Edits to a minibinder against a Pectinidae angiopoietin-related protein 7-like target

The target was angiopoietin-related protein 7-like from Pectinidae, possibly a single domain of it: MDTADGPWTVIQNRADGEVKFNRTWEEYKNGFGDLNGNFWLGNEAIHHLTLKPSSLRIELVSGSNDDGHAQYSAFRVGSEMDNYRLSVSGFSGNISDAMAKHDGMQFSTFDRDNDQWKWSCARASSGGWWYKNCVHANLNGGKYNNKLWDFFYNTTQRCRMKKTKMLMKTIF

The starting design was a 76-residue helical minibinder: LSKEEILYLEVEELIKIHERLVAIDDAGKRKELAEENKKLYKRGMELVEKILKENPDAEDVVNGVYSILIDSEDYQ

Co-folded model of the target and the binder:
Amino acid sequence: MDTADGPWTVIQNRADGEVKFNRTWEEYKNGFGDLNGNFWLGNEAIHHLTLKPSSLRIELVSGSNDDGHAQYSAFRVGSEMDNYRLSVSGFSGNISDAMAKHDGMQFSTFDRDNDQWKWSCARASSGGWWYKNCVHANLNGGKYNNKLWDFFYNTTQRCRMKKTKMLMKTIF
Amino acid sequence: LSKEEILYLEVEELIKIHERLVAIDDAGKRKELAEENKKLYKRGMELVEKILKENPDAEDVVNGVYSILIDSEDYQ
Repeated sequence: MDTADGPWTVIQNRADGEVKFNRTWEEYKNGFGDLNGNFWLGNEAIHHLTLKPSSLRIELVSGSNDDGHAQYSAFRVGSEMDNYRLSVSGFSGNISDAMAKHDGMQFSTFDRDNDQWKWSCARASSGGWWYKNCVHANLNGGKYNNKLWDFFYNTTQRCRMKKTKMLMKTIF
Repeated sequence: LSKEEILYLEVEELIKIHERLVAIDDAGKRKELAEENKKLYKRGMELVEKILKENPDAEDVVNGVYSILIDSEDYQ
């Protein structure tokens, strides 16, 4: 698996269970965790980074220790006025395109519900994410760090991820 | 109460139980955590069975309920 050698910025990392991701809107806005470990960079920072054309890379390790990646040639996160709406397209990778369901969705946390479900996906999943009703991917979810990437093995099964990393890069 | 209103309350109650489990986990009460996760999973799966019996095509609601239960499955 070739990792990008360019100036990738890590915006999310979950290597172990040391940091809780069931955080408020303000915490997701401002970032939390340890930049040398498990963290979320912050929706406001990610928004500003994606004001220039950007790509997104997602690197995953399955519960069976299999590596996978997805890459999106177009990645943007809207302003807080639009609830940090996700725009993501241009998929490539060796796993499923599980982010496709989340394209165009606003961000939700347990204390601010912007999803397309009658209930709160964020309360149900214990993490902030671009929920719909609810997920095919959730890298911030699970009260016990059970991150999800549906069809990781290109089967019909929902798969739990052991480790996750989200990276972005400005396209010049 | 209509069937829709009853379903709303039943799913909301599962969410509330899940939220209490987060609070138990934060307090470090391991025995209570295990017992409550088993109860949540059982109650949630009973609701899924009831939902699908009445409407086999209710996958969106059922998929959402599974999001509540994903971590509790490990206690089975």

The site was made mostly of target loops. The binder's first helix lay across Trp117, Trp119 and a helical stretch from Arg123 to Ser125, while its third helix reached the strand residues Leu148 and Arg160. All three binder helices touched the target's Tyr144.

All structures and outcomes here were computed, and none was confirmed by experiment. Each candidate was made from, and compared with, the best design so far, called the reference.

Candidate 1. L21M weakened the modelled interaction and was dropped. Leu21, in the binder's first helix, had only grazed the target's Tyr144, and methionine made no lasting contact. So small a change at the interface did not readily explain the result.

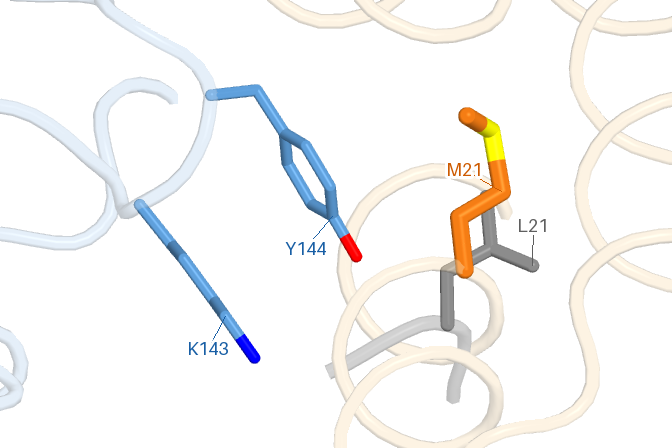
L21M beside target Lys143 and Tyr144, with the old side chain gray, the new one orange and target residues blue. Here and below, any dashes link polar atoms that lie close in one sampled model; the text goes by what most predictions agree on, which may be fewer bonds.

Candidate 2. Y66N+S67T+S72I+D74L was predicted to stabilize the complex and became the reference. In the third helix, Thr67 hydrogen-bonded to the target's Arg158, which serine had only brushed. Leu74 gave up aspartate's salt bridge to Arg160 and packed against that residue and Tyr144. Asn66 came just within reach of Arg158, while position 72 stayed off the target. The added hydrogen bond and nonpolar contact may have helped, but no edit could be credited alone.

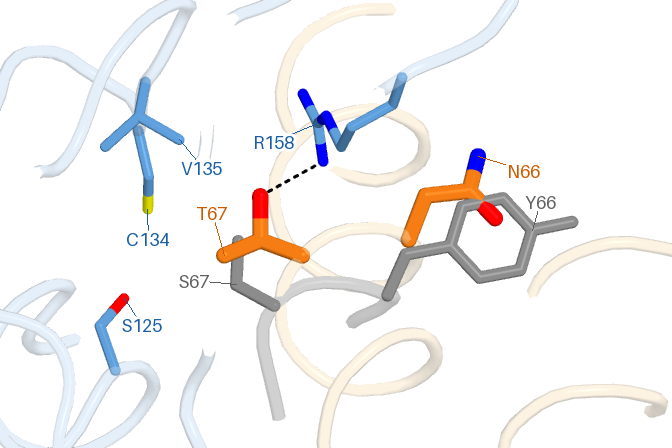
S67T and Y66N with target Ser125, Cys134, Val135 and Arg158.

Candidate 3. Y8L+I15N+H18L+N66E was far less likely to bind, by the model, and was discarded. No reliable placement emerged, so only the old contacts offered clues. In the first helix, Tyr8 and Ile15 had packed on the target's Trp119, and His18 had hydrogen-bonded to the Ala124 backbone. The edits put a polar group against that tryptophan and removed a hydrogen-bonding side chain, either of which could have been costly.

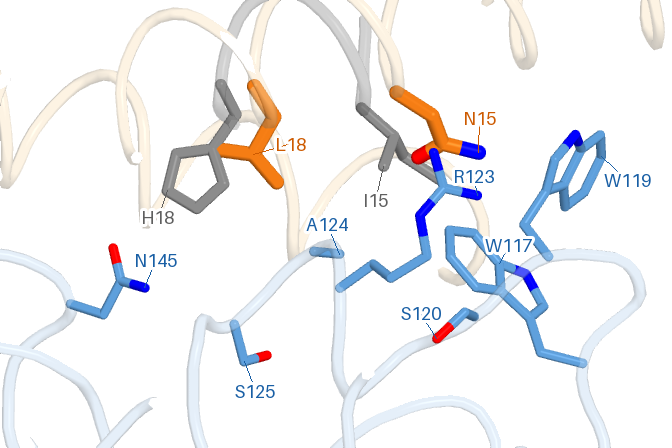
I15N and H18L, laid onto the earlier design's pose, near target Trp119, Arg123, Ala124 and Ser125.

Candidate 4. D71Y strengthened the modelled interaction and was carried forward. Asp71, in the third helix, had scarcely reached the target's Asn146. Tyrosine packed against Ser125, Gly142 and Leu148 and hydrogen-bonded to Asn138. The gain probably came from a large ring covering surface that aspartate had left open, with a polar tip suited to its surroundings.

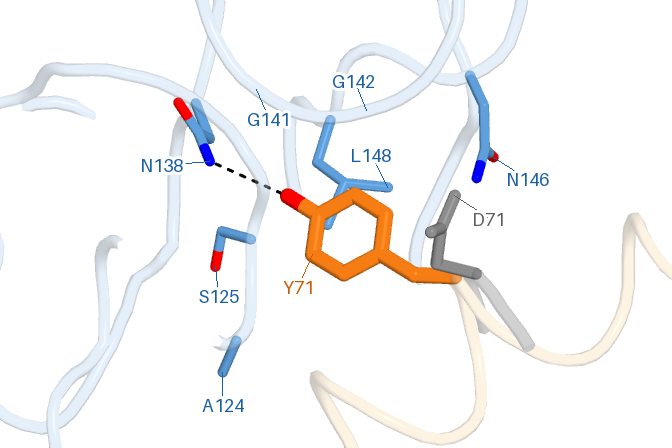
D71Y among target Ser125, Asn138, Gly142, Asn146 and Leu148.

Candidate 5. V11M+D25Q+I70W+Y75D was predicted to destabilize the complex greatly and was set aside. Met11 kept valine's contacts with the two target tryptophans, but Gln25 lost aspartate's salt bridge to Lys143. Trp70 touched more of the target than isoleucine had, yet lacked its backbone hydrogen bonds to Asn146 and Arg160. Asp75 traded packing on Lys143 for a hydrogen bond to Asn146. The lost salt bridge and backbone bonds were plausible causes, though they could not be separated.

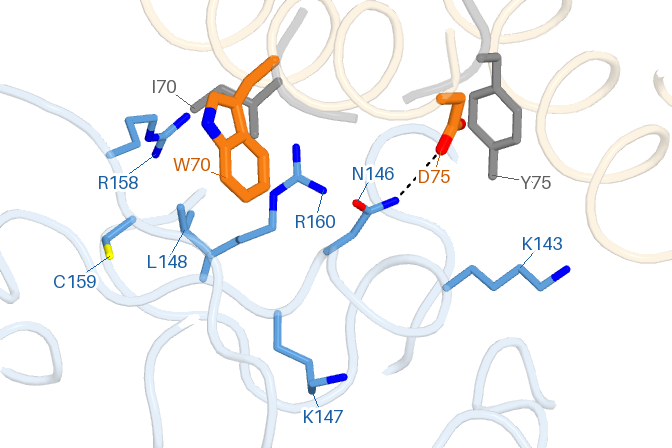
I70W and Y75D with target Lys143, Asn146, Leu148, Arg158 and Arg160.

Candidate 6. I15H made the modelled interaction much weaker and was not kept. The binder's Ile15 had rested against Trp117, Trp119, Arg123 and Ala124. Histidine retained the last two but lost both tryptophans, and the binder's Tyr8 lost its backbone hydrogen bond to Trp119. A flat, polar ring apparently could not fill this space as the branched hydrocarbon had.

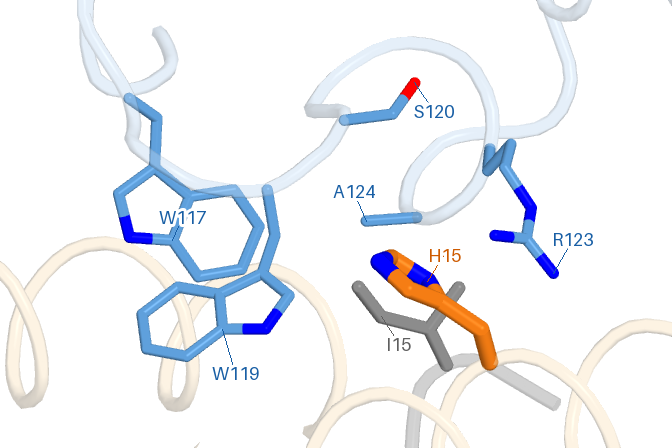
I15H with target Trp117, Trp119, Arg123 and Ala124.

Candidate 7. With V11E, binding became far less likely in the model, and the reference stood. Val11, one helical turn from Ile15, had packed on the target's Trp117 and Trp119. With glutamate, the binder could not be placed with confidence. Burying a charge against these rings would strip away its water without supplying a countercharge, a likely reason for the loss.

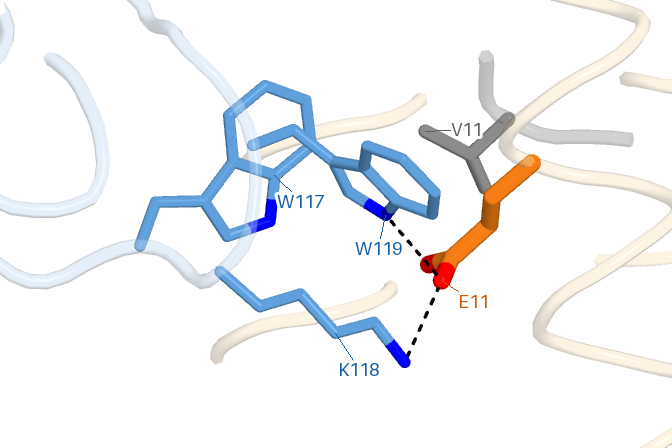
V11E beside target Trp117, Lys118 and Trp119.

Candidate 8. E12D+I15M+K16E+Y71F was predicted to destabilize the complex severely and was dropped. No dependable structure resulted. Glu12 had formed a salt bridge with the target's Arg123, which Lys16 had brushed. Methionine kept position 15 nonpolar but changed its shape, and phenylalanine lacked the hydroxyl with which Tyr71 could bond to Asn138. Which change mattered most remained unknown.

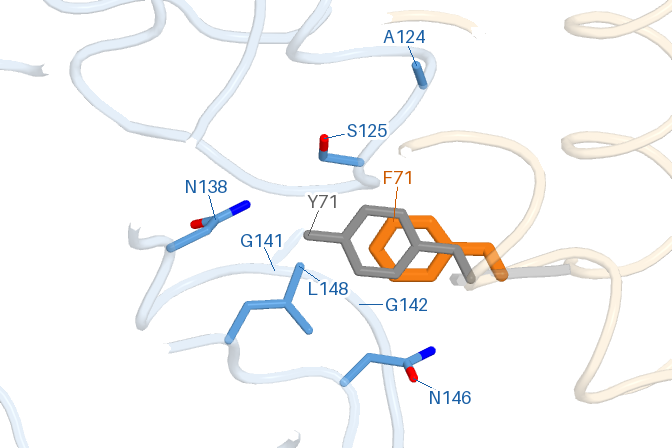
Y71F among target Ser125, Asn138, Gly142 and Leu148.

Candidate 9. T67D left the modelled interaction about the same, so threonine stayed. Its hydrogen bond to the target's Arg158 became a salt bridge, and aspartate also bonded to the backbone of Cys134 and Val135. Elsewhere, the binder's Asp26 lost its salt bridge to Lys143. That loss, or the cost of partly burying a charge, may have offset the new bonds.

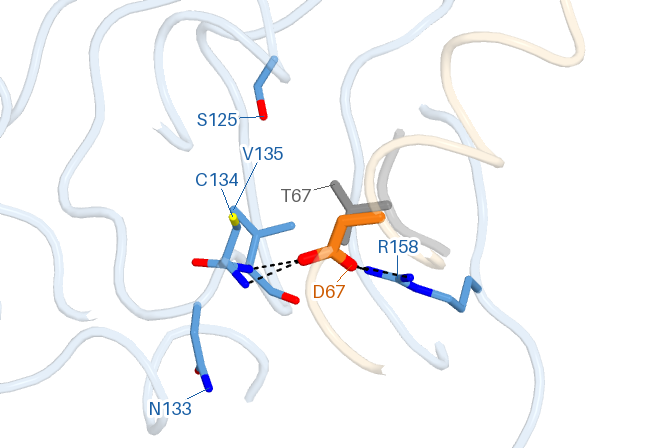
T67D with target Cys134, Val135 and Arg158.

Candidate 10. E19G lowered the predicted likelihood of binding and was discarded. Glu19, in the first helix, had both lain against the target's Arg123 and paired with its charge. Glycine did neither. The missing salt bridge was a likely cause, and glycine may also have loosened the helix.

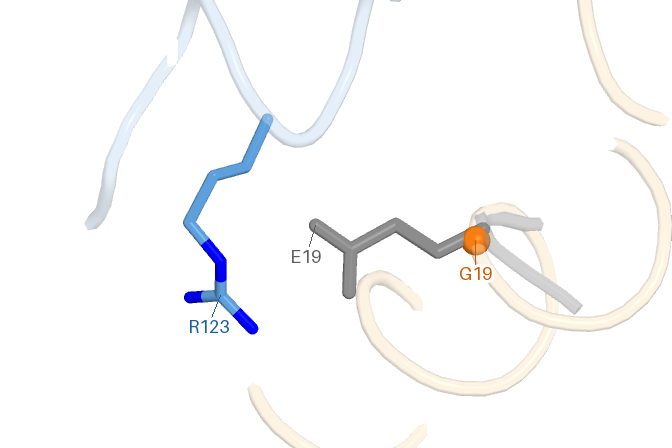
E19G next to target Arg123.

Candidate 11. H18K+N66Y+T67A+L74D weakened the modelled interaction sharply and went no further. Lys18 kept the hydrogen bond to the target's Ala124 backbone but lost histidine's packing on Ser125. Tyr66 made no lasting contact, Ala67 lost the bond to Arg158, and Asp74 exchanged packing on Lys143 for a hydrogen bond to Asn145. The binder's unedited Tyr71 also lost its hold on Ser125, Asn138 and Gly142, suggesting that the damage spread beyond the edited positions.

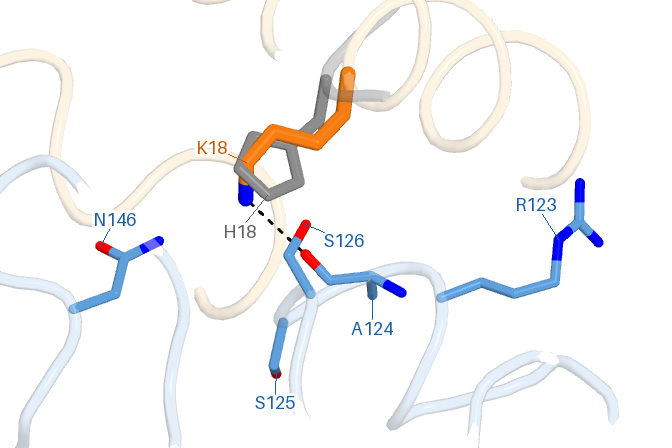
H18K with target Arg123, Ala124, Ser125 and Ser126.

Candidate 12. E12D had no clear effect on predicted stability, and glutamate was retained. The shorter aspartate still formed the salt bridge to the target's Arg123, so this first-helix position seemed to tolerate either length of acid. E12D by itself was therefore unlikely to explain candidate 8.

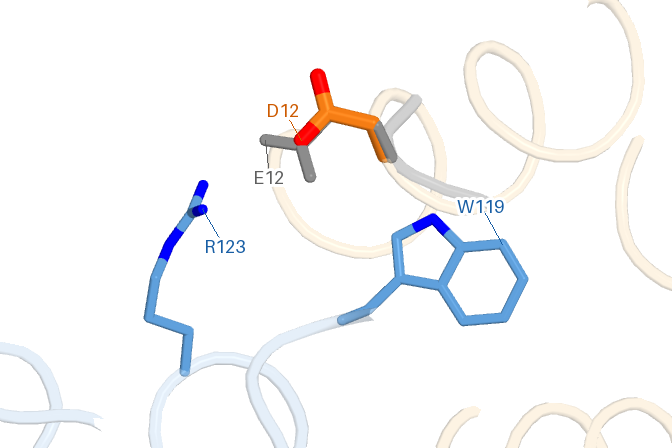
E12D near target Trp119 and Arg123.

Candidate 13. I70F was predicted to stabilize the complex and became the reference. Ile70, in the third helix, had packed on the target's Leu148 and Arg158. Phenylalanine added packing on Asn146 and Arg160 and kept the backbone hydrogen bond to Arg160, although the one to Asn146 went, as did Thr67's bond to Arg158. The ring probably gained by covering more surface. Tryptophan in candidate 5 had touched the same four residues, but without the Arg160 bond and alongside other edits.

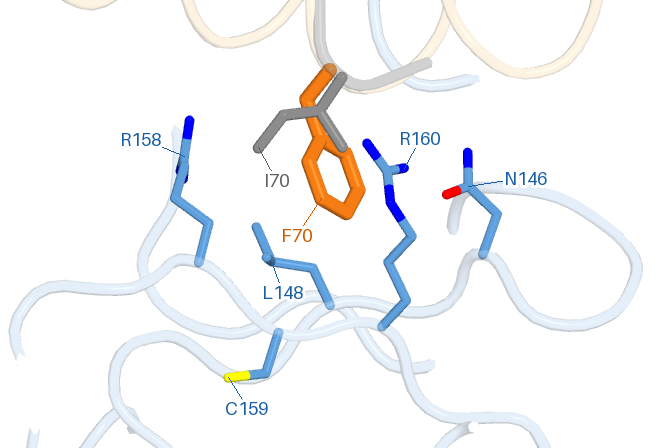
I70F with target Asn146, Leu148, Arg158 and Arg160.

Candidate 14. I15K+D60E+V61M+E73Q was much less likely to bind, by the model, and was dropped. Its position on the target was unresolved. Ile15 and Val61 had both packed on Trp119, Asp60 had made backbone hydrogen bonds with Trp117 and Asn133, and Glu73 had paired with Arg160. Lysine brought a positive charge beside Arg123, while glutamine removed a charge pair. Either could have contributed.

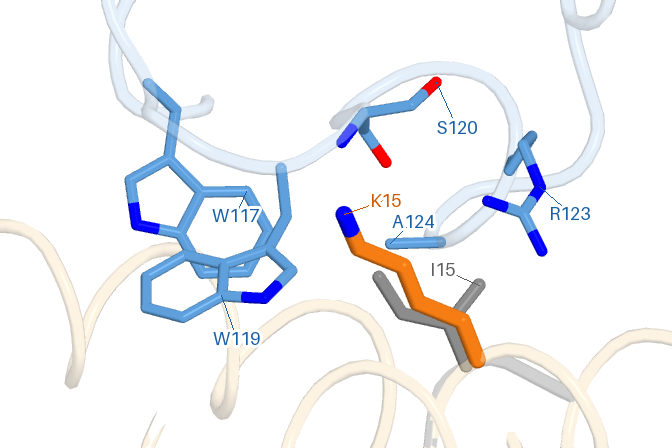
I15K, laid onto the earlier design's pose, near target Trp117, Trp119, Arg123 and Ala124.

Candidate 15. E73D left predicted stability essentially unchanged and was not adopted. Aspartate preserved the third helix's salt bridge to the target's Arg160, probably because the long, flexible arginine could meet either acid.

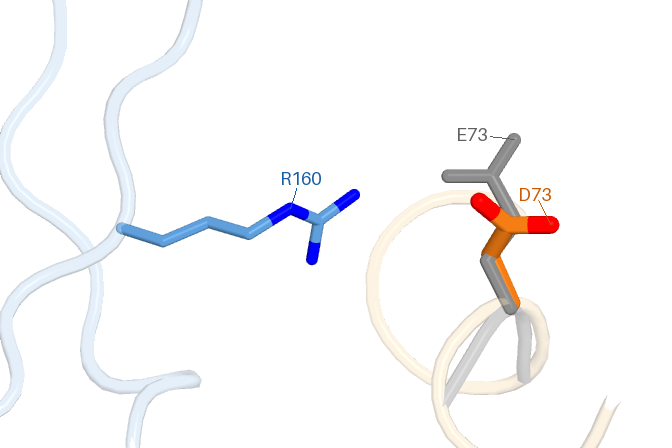
E73D next to target Arg160.

Candidate 16. E19Y+N63H+F70H+E73Y made the modelled interaction far weaker and was set aside. No trustworthy arrangement was found. The tyrosines removed the acids that had paired with the target's Arg123 and Arg160, His70 put a more polar ring where phenylalanine had packed, and His63 replaced an asparagine resting on Asn133. The result was consistent with a need for those charge pairs but did not isolate them.

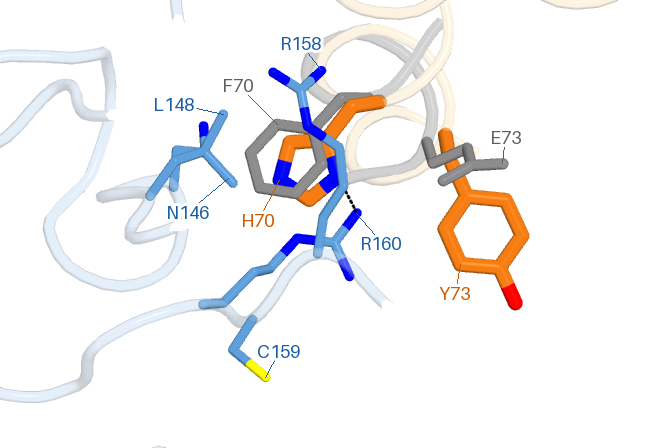
F70H and E73Y with target Asn146, Leu148, Arg158 and Arg160.

The best design overall was candidate 13, which carried Y66N+S67T+I70F+D71Y+S72I+D74L, all in the third helix. It had a confidently modelled interface and was predicted to be far more likely to bind than the starting design.

Its sequence was: LSKEEILYLEVEELIKIHERLVAIDDAGKRKELAEENKKLYKRGMELVEKILKENPDAEDVVNGVNTILFYIELYQ

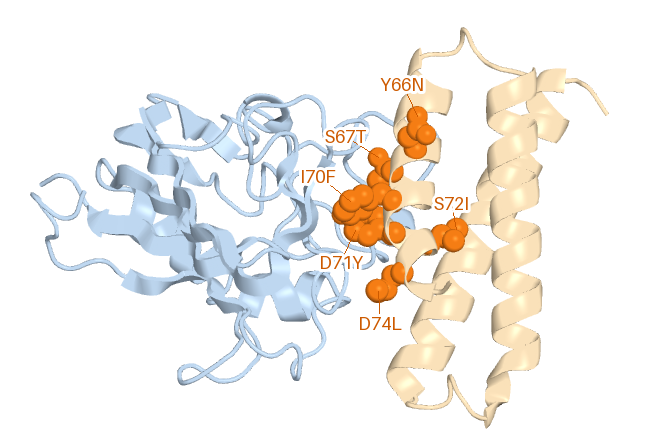
The whole final complex, with the target pale blue, the binder pale orange and side chains that differ from the start as orange spheres.

The predictions favored compact, branched nonpolar side chains at binder positions 11 and 15, against the target's Trp117 and Trp119, with Tyr8 packed alongside. In the third helix they favored aromatic rings: phenylalanine at 70, against Leu148, Arg158 and Arg160, and tyrosine at 71, reaching Asn138. Leu74 on Tyr144 accompanied a predicted gain but was never tested alone.

Acids faced the target's positive charges, with binder positions 12 and 19 at Arg123, 73 at Arg160, and 25 and 26 at Lys143. Glutamate and aspartate served about equally at 12 and 73, as did threonine and aspartate at 67. The predictions argued against a charge at 11, histidine at 15, glycine at 19 and methionine at 21. Every replacement of Ile15 fared poorly, even nonpolar methionine, although only histidine was tried by itself.